The target is cell division protein ZapA from Erythrobacteraceae.

Target sequence: MSEVKLLIGGREYMVACAEGEEAHVARLGETVDAKLQQLGSNLTARDAQNLLFAALLLADELHEQRGGASVDREEEVKRLRAALQDAEVDAAAARAEIETARRELDELRAKPGAGSPAPDLFRDPGLAPALERFADLLENCAEKLESKAAAH

Starting binder sequence: SAAASRRRLRNMWEYARRMKKDIENDPDLGPVLEMVDILQEFVSQIMARGSDDPEAIRIIERFFEAIFRYVDAYRRARQ

Co-folded model of the target and the binder:
């Protein structure tokens, strides 16, 4: 069992391989790195998403070699970038809603009923409904994120 | 029963503690960490009172489950 060092996207990876396969695995790593370079301005800050898009470009090239319909690479990159941006907008919206809910929950915790020495979850009439509303919000946010994942 | 209710709350507390460790280094989930801290404070207050209120336990369990579902969905969407 041998190991080979790959340089992909500026990061080093140690990969186990069969003896005698070192040069082949190194060439595969160079191919993956070349696909990352093709993304250029479409690169994101997330390495895993960039590697996924590089893998999709490679899969598309394999499909073309097997006689598939020609695909305009520029349009394909634009579609993948738009899908990534849409997912990022959805994730940011969910974070903003969760932060707003966090602040409201903290205010409710800090505001026991007037003259009350300690909060009581079921004697403070606003607290239980607020917790139910927060659960609804979290479930709705999760459902939106799950729906986007299921579409792909 | 009071024993079953306390066991459910303890299990939720332990699970929340493990989840906080799983996500503590993800800055996108910082607000969720703070919500879990607040919710654990409510659980502690209920446990200190010796509450045997099944409805209180249901509401808290639902809130924890909603958080866990959101965290899982969020991390899958960002992968």
């Amino acid at each position: 069992m041998s190991e080979v060092k790959l340089l992909i996207g500026g990061r080093e990876y140690m990969v186990a391989c069969a003896e005698g396969e070192e040069a082949h695995v190194a060439r595969l790593g160079e191919t993956v790195d070349a696909k990352l370079q093709q993304l250029g301005s479409n690169l994101t800050a997330r390495d895993a998403q960039n590697l996924l898009f590089a893998a999709l470009l490679l899969a598309d090239e394999l499909h073309e070699q097997r006689g598939g319909a020609s695909v305009d690479r520029e349009e394909e990159v634009k579609r993948l970038r738009a899908a990534l941006q849409d997912a990022e907008v959805d994730a940011a919206a969910a974070r903003a809603e969760i932060e707003t809910a966090r602040r409201e929950l903290d205010e409710l915790r800090a505001k026991p009923g007037a003259g009350s020495p300690a909060p009581d979850l079921f004697r403070d009439p606003g607290l239980a409904p607020a917790l139910e509303r927060f659960a609804d919000l979290l479930e709705n946010c999760a459902e939106k994120l799950e729906s986007k994942a299921a579409a792909h | 029963s009071a024993a079953a209710s306390r066991r459910r709350l303890r299990n939720m507390w332990e699970y929340a503690r493990r989840m906080k460790k799983d996500i503590e280094n993800d800055p996108d989930l910082g607000p969720v960490l703070e919500m879990v801290d607040i919710l654990q404070e409510f659980v502690s207050q209920i446990m200190a009172r010796g509450s045997d209120d099944p409805e209180a336990i249901r509401i808290i369990e639902r809130f924890f489950e909603a958080i866990f579902r959101y965290v899982d969905a969020y991390r899958r969407a960002r992968q």

All structures and binding effects described here were computed, and none was measured.

## Design 1: Ala66→Val

Grafting Ala66→Val onto the starting binder, the first template, loosened its predicted grip on the target. In the binder's third helix, Ala66 had nestled against the target's Ala135 and Leu138. Valine kept Leu138 but traded Ala135 for Glu139, and some distant contacts disappeared. Its branched side chain probably needed more room than this spot allowed.

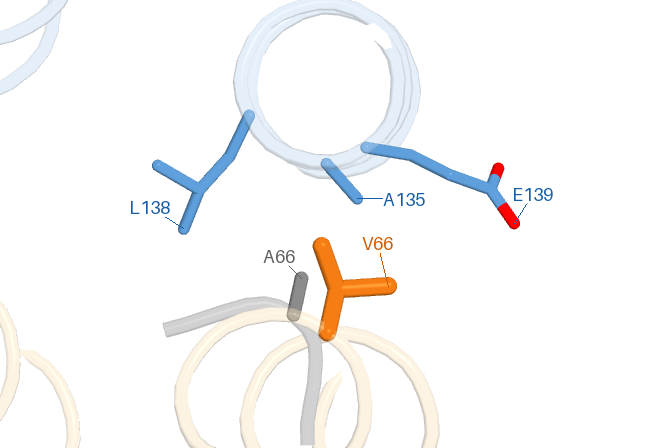
Ala66→Val beside Ala135, Leu138 and Glu139, with the old side chain in gray, the new one in orange and target residues in blue. Dashes in these pictures mark polar contacts in a single prediction; a bond that most other predictions lack is treated as absent in the text.

## Design 2: Glu41→Arg

With Glu41→Arg, the binder was predicted to rank below the template. Glu41, in the second helix, had formed a salt bridge with the target's Arg109. The edit put two positive charges side by side, likely turning attraction into repulsion.

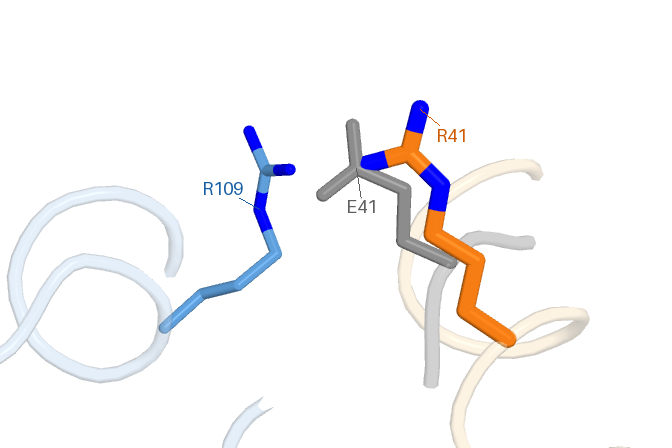
Glu41→Arg beside the target's Arg109.

## Design 3: Glu34→Ile, Met35→Lys, Gln45→Asp and Ala66→Arg

Together, Glu34→Ile, Met35→Lys, Gln45→Asp and Ala66→Arg sharply weakened predicted binding, and no reliable complex emerged. The edits removed the acid that paired with the target's Arg102 and placed long, positive side chains at positions 35 and 66, both of which had rested on hydrophobic surface. Any of these could have hurt.

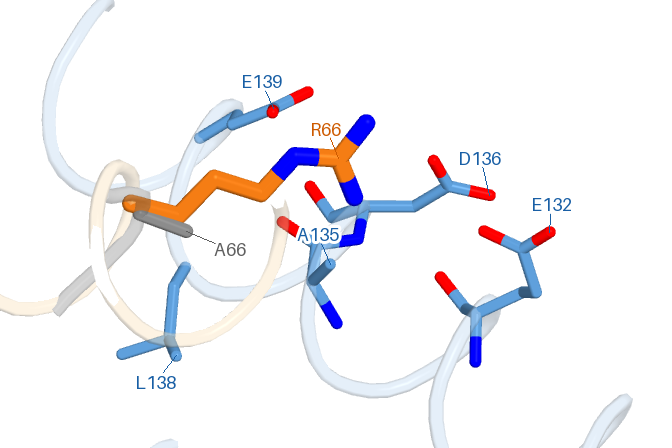
Ala66→Arg laid onto the template's pose, near the target's Glu132, Ala135, Asp136, Leu138 and Glu139.

## Design 4: Arg49→Gln

Introducing Arg49→Gln left the modelled grip about the same, so the template stayed. Arg49, in the second helix, had no lasting partner. Glutamine reached Ala118 and Pro119 in a target loop, but packing elsewhere slipped, perhaps cancelling any gain.

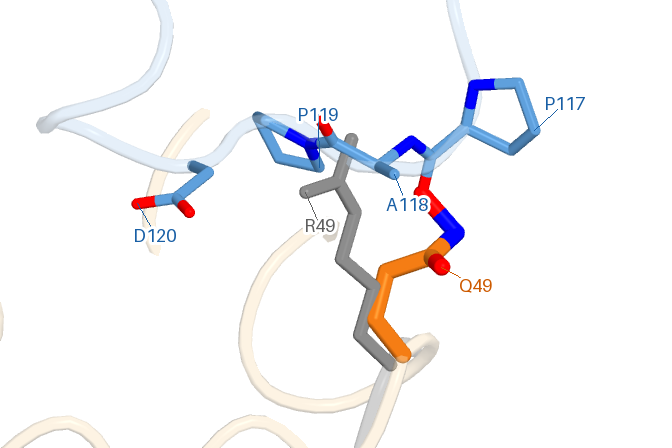
Arg49→Gln near the target's Pro117, Ala118, Pro119 and Asp120.

## Design 5: Arg49→Lys

With Arg49→Lys, the binder likely ranked alongside the template, which was retained. Lysine formed a salt bridge with the target's Asp120 that arginine had not held. Charge pairs at an interface's edge compete with water, which may be why this one added so little.

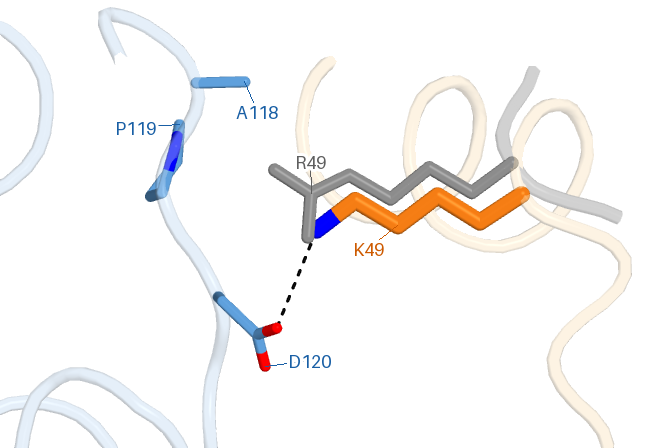
Arg49→Lys near the target's Ala118, Pro119 and Asp120.

## Design 6: Asp28→Gln, Met35→Glu, Gln45→Ser and Ala73→Glu

Combining Asp28→Gln, Met35→Glu, Gln45→Ser and Ala73→Glu greatly weakened predicted binding and left the binder's placement uncertain. The binder lost the acid that paired with the target's Arg95. It also gained acids at hydrophobic position 35 and at position 73, where alanine had touched the target's Ala142, Leu145 and Glu146. Buried charge and repulsion were plausible causes, though no edit could be singled out.

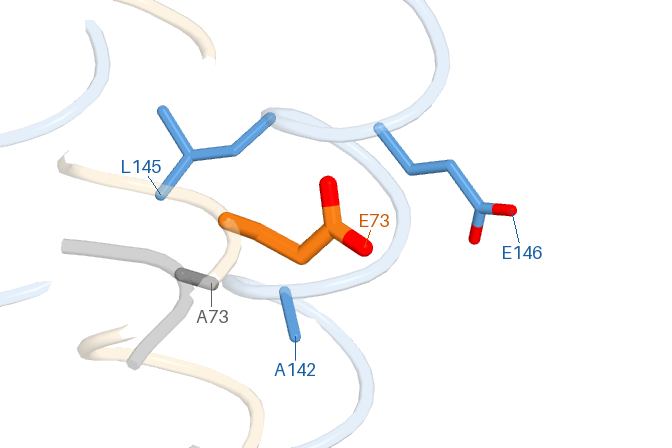
Ala73→Glu near the target's Ala142, Leu145 and Glu146.

## Design 7: Met35→Gln

Grafting Met35→Gln onto the template loosened its predicted grip considerably. From the second helix, methionine had lain against the target's Ala101, Arg102 and Leu105. Glutamine kept Arg102 but otherwise turned to Phe134. The two side chains are similar in size, so the likely problem was a polar amide pressed against hydrophobic surface.

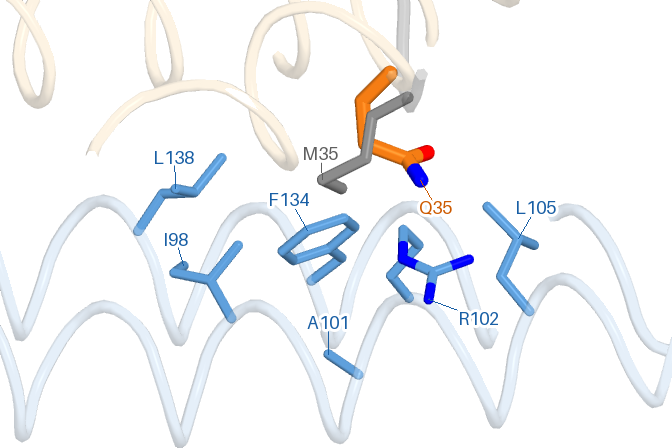
Met35→Gln among the target's Ile98, Ala101, Arg102, Leu105, Phe134 and Leu138.

## Design 8: Gln45→Asp

With Gln45→Asp alone, the predicted ranking was about level with the template's, and the edit was dropped. Both side chains only grazed the target's Pro119. This suggested that the other edits had been behind the loss in Design 3.

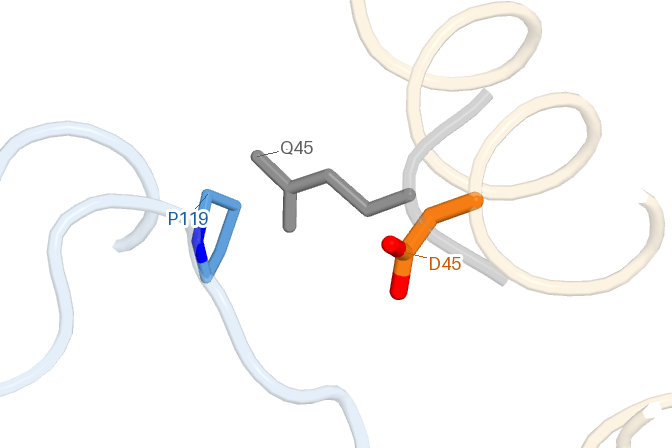
Gln45→Asp beside the target's Pro119.

## Design 9: Pro31→Ser

Pro31→Ser strengthened predicted binding, and this design became the template. Early in the second helix, proline had touched the target's Glu99 and Arg102. Serine kept both, reached Ile98 and hydrogen-bonded to Glu99. Proline cannot donate a hydrogen bond, so a small residue that can was probably a better match for the neighbouring acid.

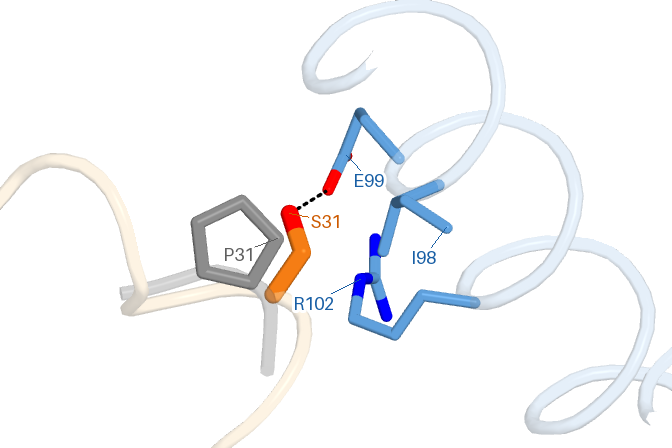
Pro31→Ser beside the target's Ile98, Glu99 and Arg102.

## Design 10: Arg6→Lys

Adding Arg6→Lys to the new template left its computed grip essentially unchanged, and the edit was not kept. The swap preserved the charge at a first-helix position where neither residue engaged the target consistently.

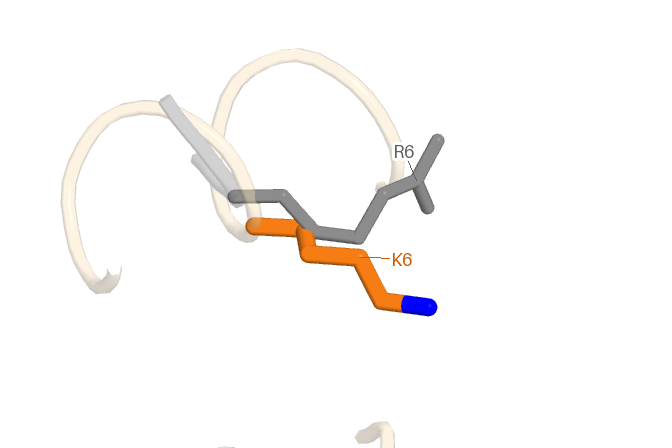
Arg6→Lys, with no target residue close enough to be drawn.

## Design 11: Phe42→Tyr, Ile59→Met, Arg62→Gly and Ile67→Asn

With Phe42→Tyr, Ile59→Met, Arg62→Gly and Ile67→Asn, the binder was predicted to rank far below the template. Arg62 had formed salt bridges with the target's Glu132, Asp136 and Glu139 and a hydrogen bond to the Glu132 backbone. Glycine lost them all, and it also tends to destabilize helices.

Meanwhile, Tyr42 gave up phenylalanine's contacts with the target's Leu105, Pro119 and Leu127 while gaining Leu121. Met59 still found hydrophobic partners, and Asn67 put a polar group near the target's Leu138. Losing Arg62 was a strong suspect, but it was not tested alone.

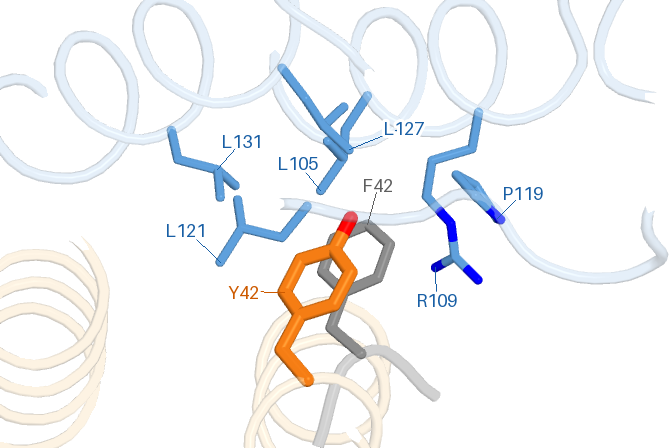
Phe42→Tyr among the target's Leu105, Arg109, Pro119, Leu121, Leu127 and Leu131.

## Design 12: Gln45→Leu

Gln45→Leu severely weakened predicted binding, leaving no dependable arrangement of the two proteins. In this template, Gln45 had hydrogen-bonded to the backbone of the target's Pro119, which leucine's side chain cannot do. Aspartate had been tolerated in the earlier template, so polarity may have mattered more than that particular bond. The contacts did not explain so large a loss.

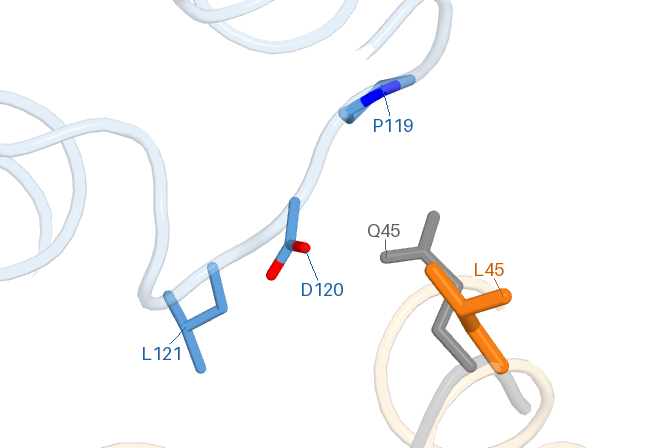
Gln45→Leu laid onto the template's pose, near the target's Pro119, Asp120 and Leu121.

## Design 13: Arg49→Phe, Ile59→Leu, Ile60→Val and Tyr74→Trp

Grafting Arg49→Phe, Ile59→Leu, Ile60→Val and Tyr74→Trp onto the template loosened its modelled grip. Leu59 lost isoleucine's contacts with the target's Phe122 and Leu131, and the shorter Val60 drew back from Leu121. Trp74 retained tyrosine's packing but not its hydrogen bond to the target's Arg95. Phe49 gained the target's Ala118, apparently too little to offset these combined changes.

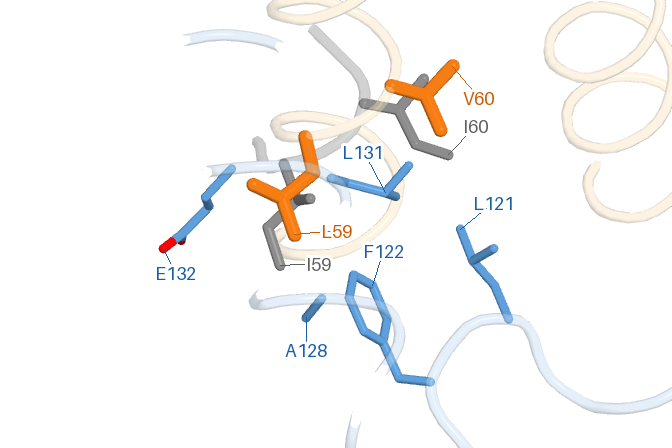
Ile59→Leu and Ile60→Val near the target's Leu121, Phe122, Ala128, Leu131 and Glu132.

## Design 14: Phe63→Ile

With Phe63→Ile, the binder likely ranked below the template. From the third helix, phenylalanine had spanned the target's Leu105, Leu131, Phe134 and Leu138. Isoleucine kept only Phe134 and picked up Ala135. It is also hydrophobic, but it branches next to the backbone, a shape that may have fitted this patch poorly.

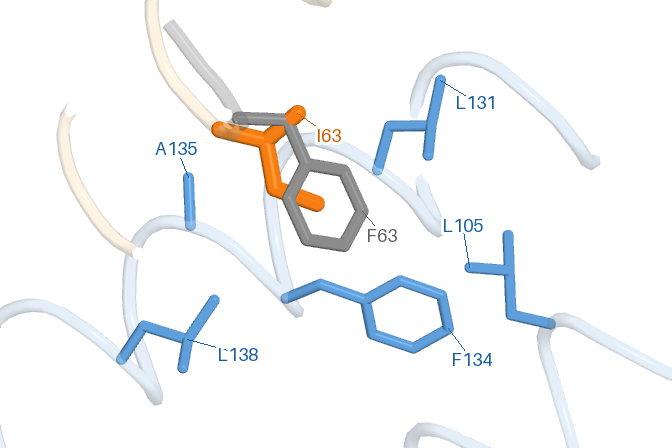
Phe63→Ile among the target's Leu105, Leu131, Phe134, Ala135 and Leu138.

## Design 15: Glu41→Asp

Glu41→Asp left predicted binding much as it was, and the template stood. The shorter acid still formed the salt bridge with the target's Arg109. Taken with Design 2, this suggested that charge mattered more than length here.

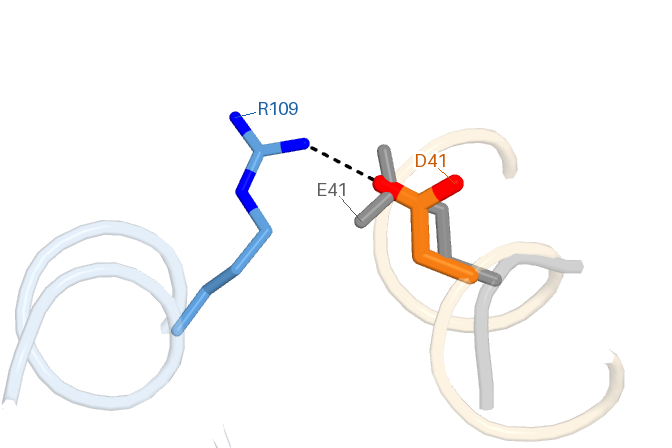
Glu41→Asp beside the target's Arg109.

## Design 16: Met35→Gln, Glu55→Tyr, Tyr70→Ala and Ala73→Tyr

Grafting on Met35→Gln, Glu55→Tyr, Tyr70→Ala and Ala73→Tyr drastically loosened the predicted grip, and no convincing complex formed. The binder lost the Tyr70 ring, which had covered the target's Ala94, Ile98, Leu138, Cys141, Ala142 and Leu145, and gained bulk at close-fitting position 73. Tyr55 removed a charge near the target's like-charged Glu132. Since Met35→Gln had already been very costly alone, the others' share was unclear.

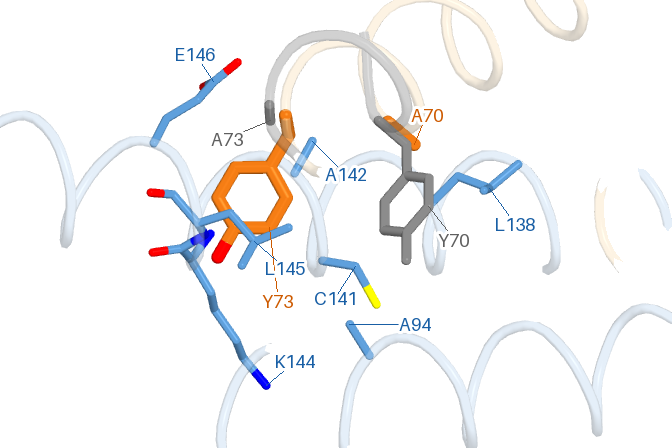
Tyr70→Ala and Ala73→Tyr laid onto the template's pose, near the target's Ala94, Leu138, Cys141, Ala142, Lys144, Leu145 and Glu146.

## Design 17: Glu34→Gln, Met35→Ala, Ile59→Ala and Phe63→Leu

With Glu34→Gln, Met35→Ala, Ile59→Ala and Phe63→Leu, the binder was predicted to rank above the template and replaced it. Gln34 exchanged a salt bridge for a hydrogen bond to the target's Arg102. Ala35 left methionine's partners for Phe134, Ala59 kept Ala128 and Leu131, and Leu63 settled against Leu131, Phe134 and Ala135. The binder's unedited Phe42 newly reached the target's Arg109, Leu121 and Phe122.

Three side chains had shrunk while staying nonpolar, which perhaps let the helices seat more closely. Leucine also lacks isoleucine's branch next to the backbone. The gain could be credited only to the set.

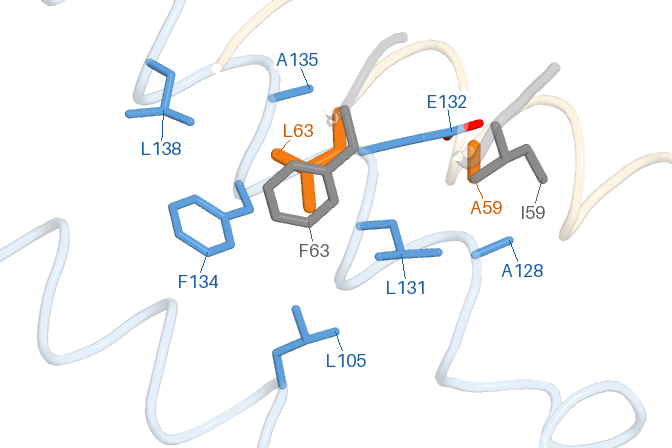
Phe63→Leu and Ile59→Ala among the target's Leu105, Ala128, Leu131, Glu132, Phe134, Ala135 and Leu138.

## Design 18: Ser51→Ile

Ser51→Ile made little difference to predicted binding and was not adopted. In the loop between the second and third helices, serine had no regular partner, whereas isoleucine reached the target's Phe122. The binder's Arg62 lost its hydrogen bond to the Glu132 backbone, possibly offsetting the gain.

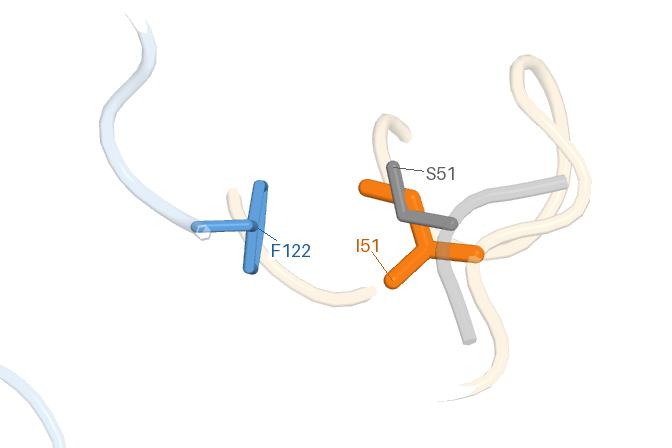
Ser51→Ile beside the target's Phe122.

## Design 19: Tyr74→Trp

Grafting Tyr74→Trp alone onto the template left its predicted grip about the same, so tyrosine stayed. In this template, Tyr74 merely brushed the target's Leu145. The larger ring made firmer contact, but the binder's Leu63 lost touch with the target's Leu131, which may have evened things out.

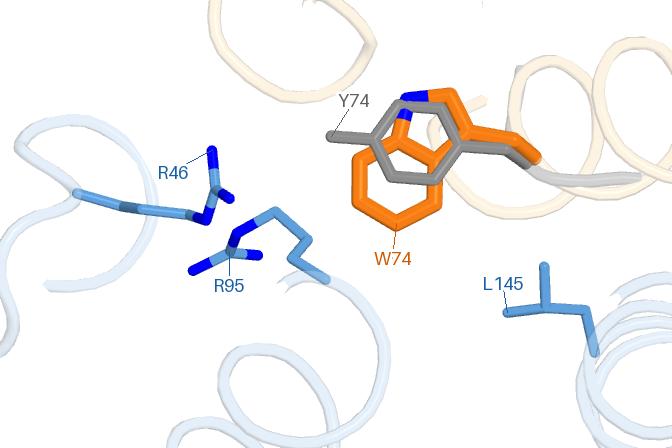
Tyr74→Trp near the target's Arg46, Arg95 and Leu145.

## What the predictions favored

Design 17 was the best overall, carrying Pro31→Ser, Glu34→Gln, Met35→Ala, Ile59→Ala and Phe63→Leu. It was predicted to bind far better than the starting binder, with a confidently modelled interface.

Final binder sequence: SAAASRRRLRNMWEYARRMKKDIENDPDLGSVLQAVDILQEFVSQIMARGSDDPEAIRAIERLFEAIFRYVDAYRRARQ

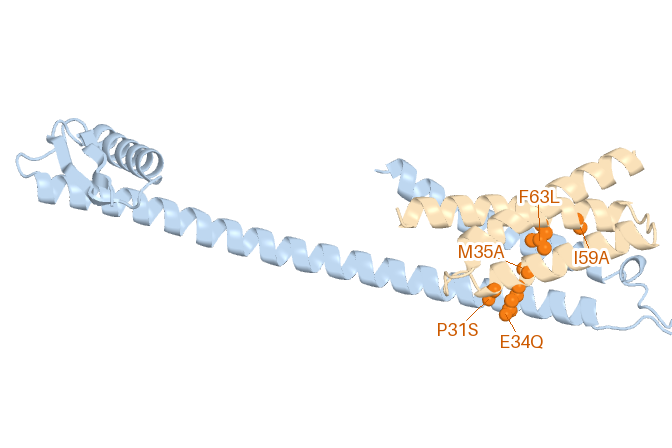
The whole final complex, with the target in pale blue, the binder in pale orange and side chains that differ from the start as orange spheres.

The predictions favored a hydrophobic face built from the binder's second and third helices. Phe42 covered the target's Leu105, Leu121, Phe122 and Leu127, while Tyr70 lay across Ile98, Leu138, Cys141, Ala142 and Leu145. Around these rings, the best design used compact nonpolar residues: alanine at 35, 59, 66 and 73, and leucine at 63.

Along the edges, they favored complementary polar groups. Binder acids at 28 and 41 met the target's Arg95 and Arg109, and Arg62 and Arg69 faced its Asp136, Glu139 and Glu146. Ser31 and Gln34 hydrogen-bonded to the target's Glu99 and Arg102.

The binder edits to avoid, by these predictions, were a polar residue at 35, a positive charge at 41, leucine at 45, and side chains branching next to the backbone at 63 or 66. Extra peripheral contacts from positions 49, 51 and 74 brought no clear predicted benefit.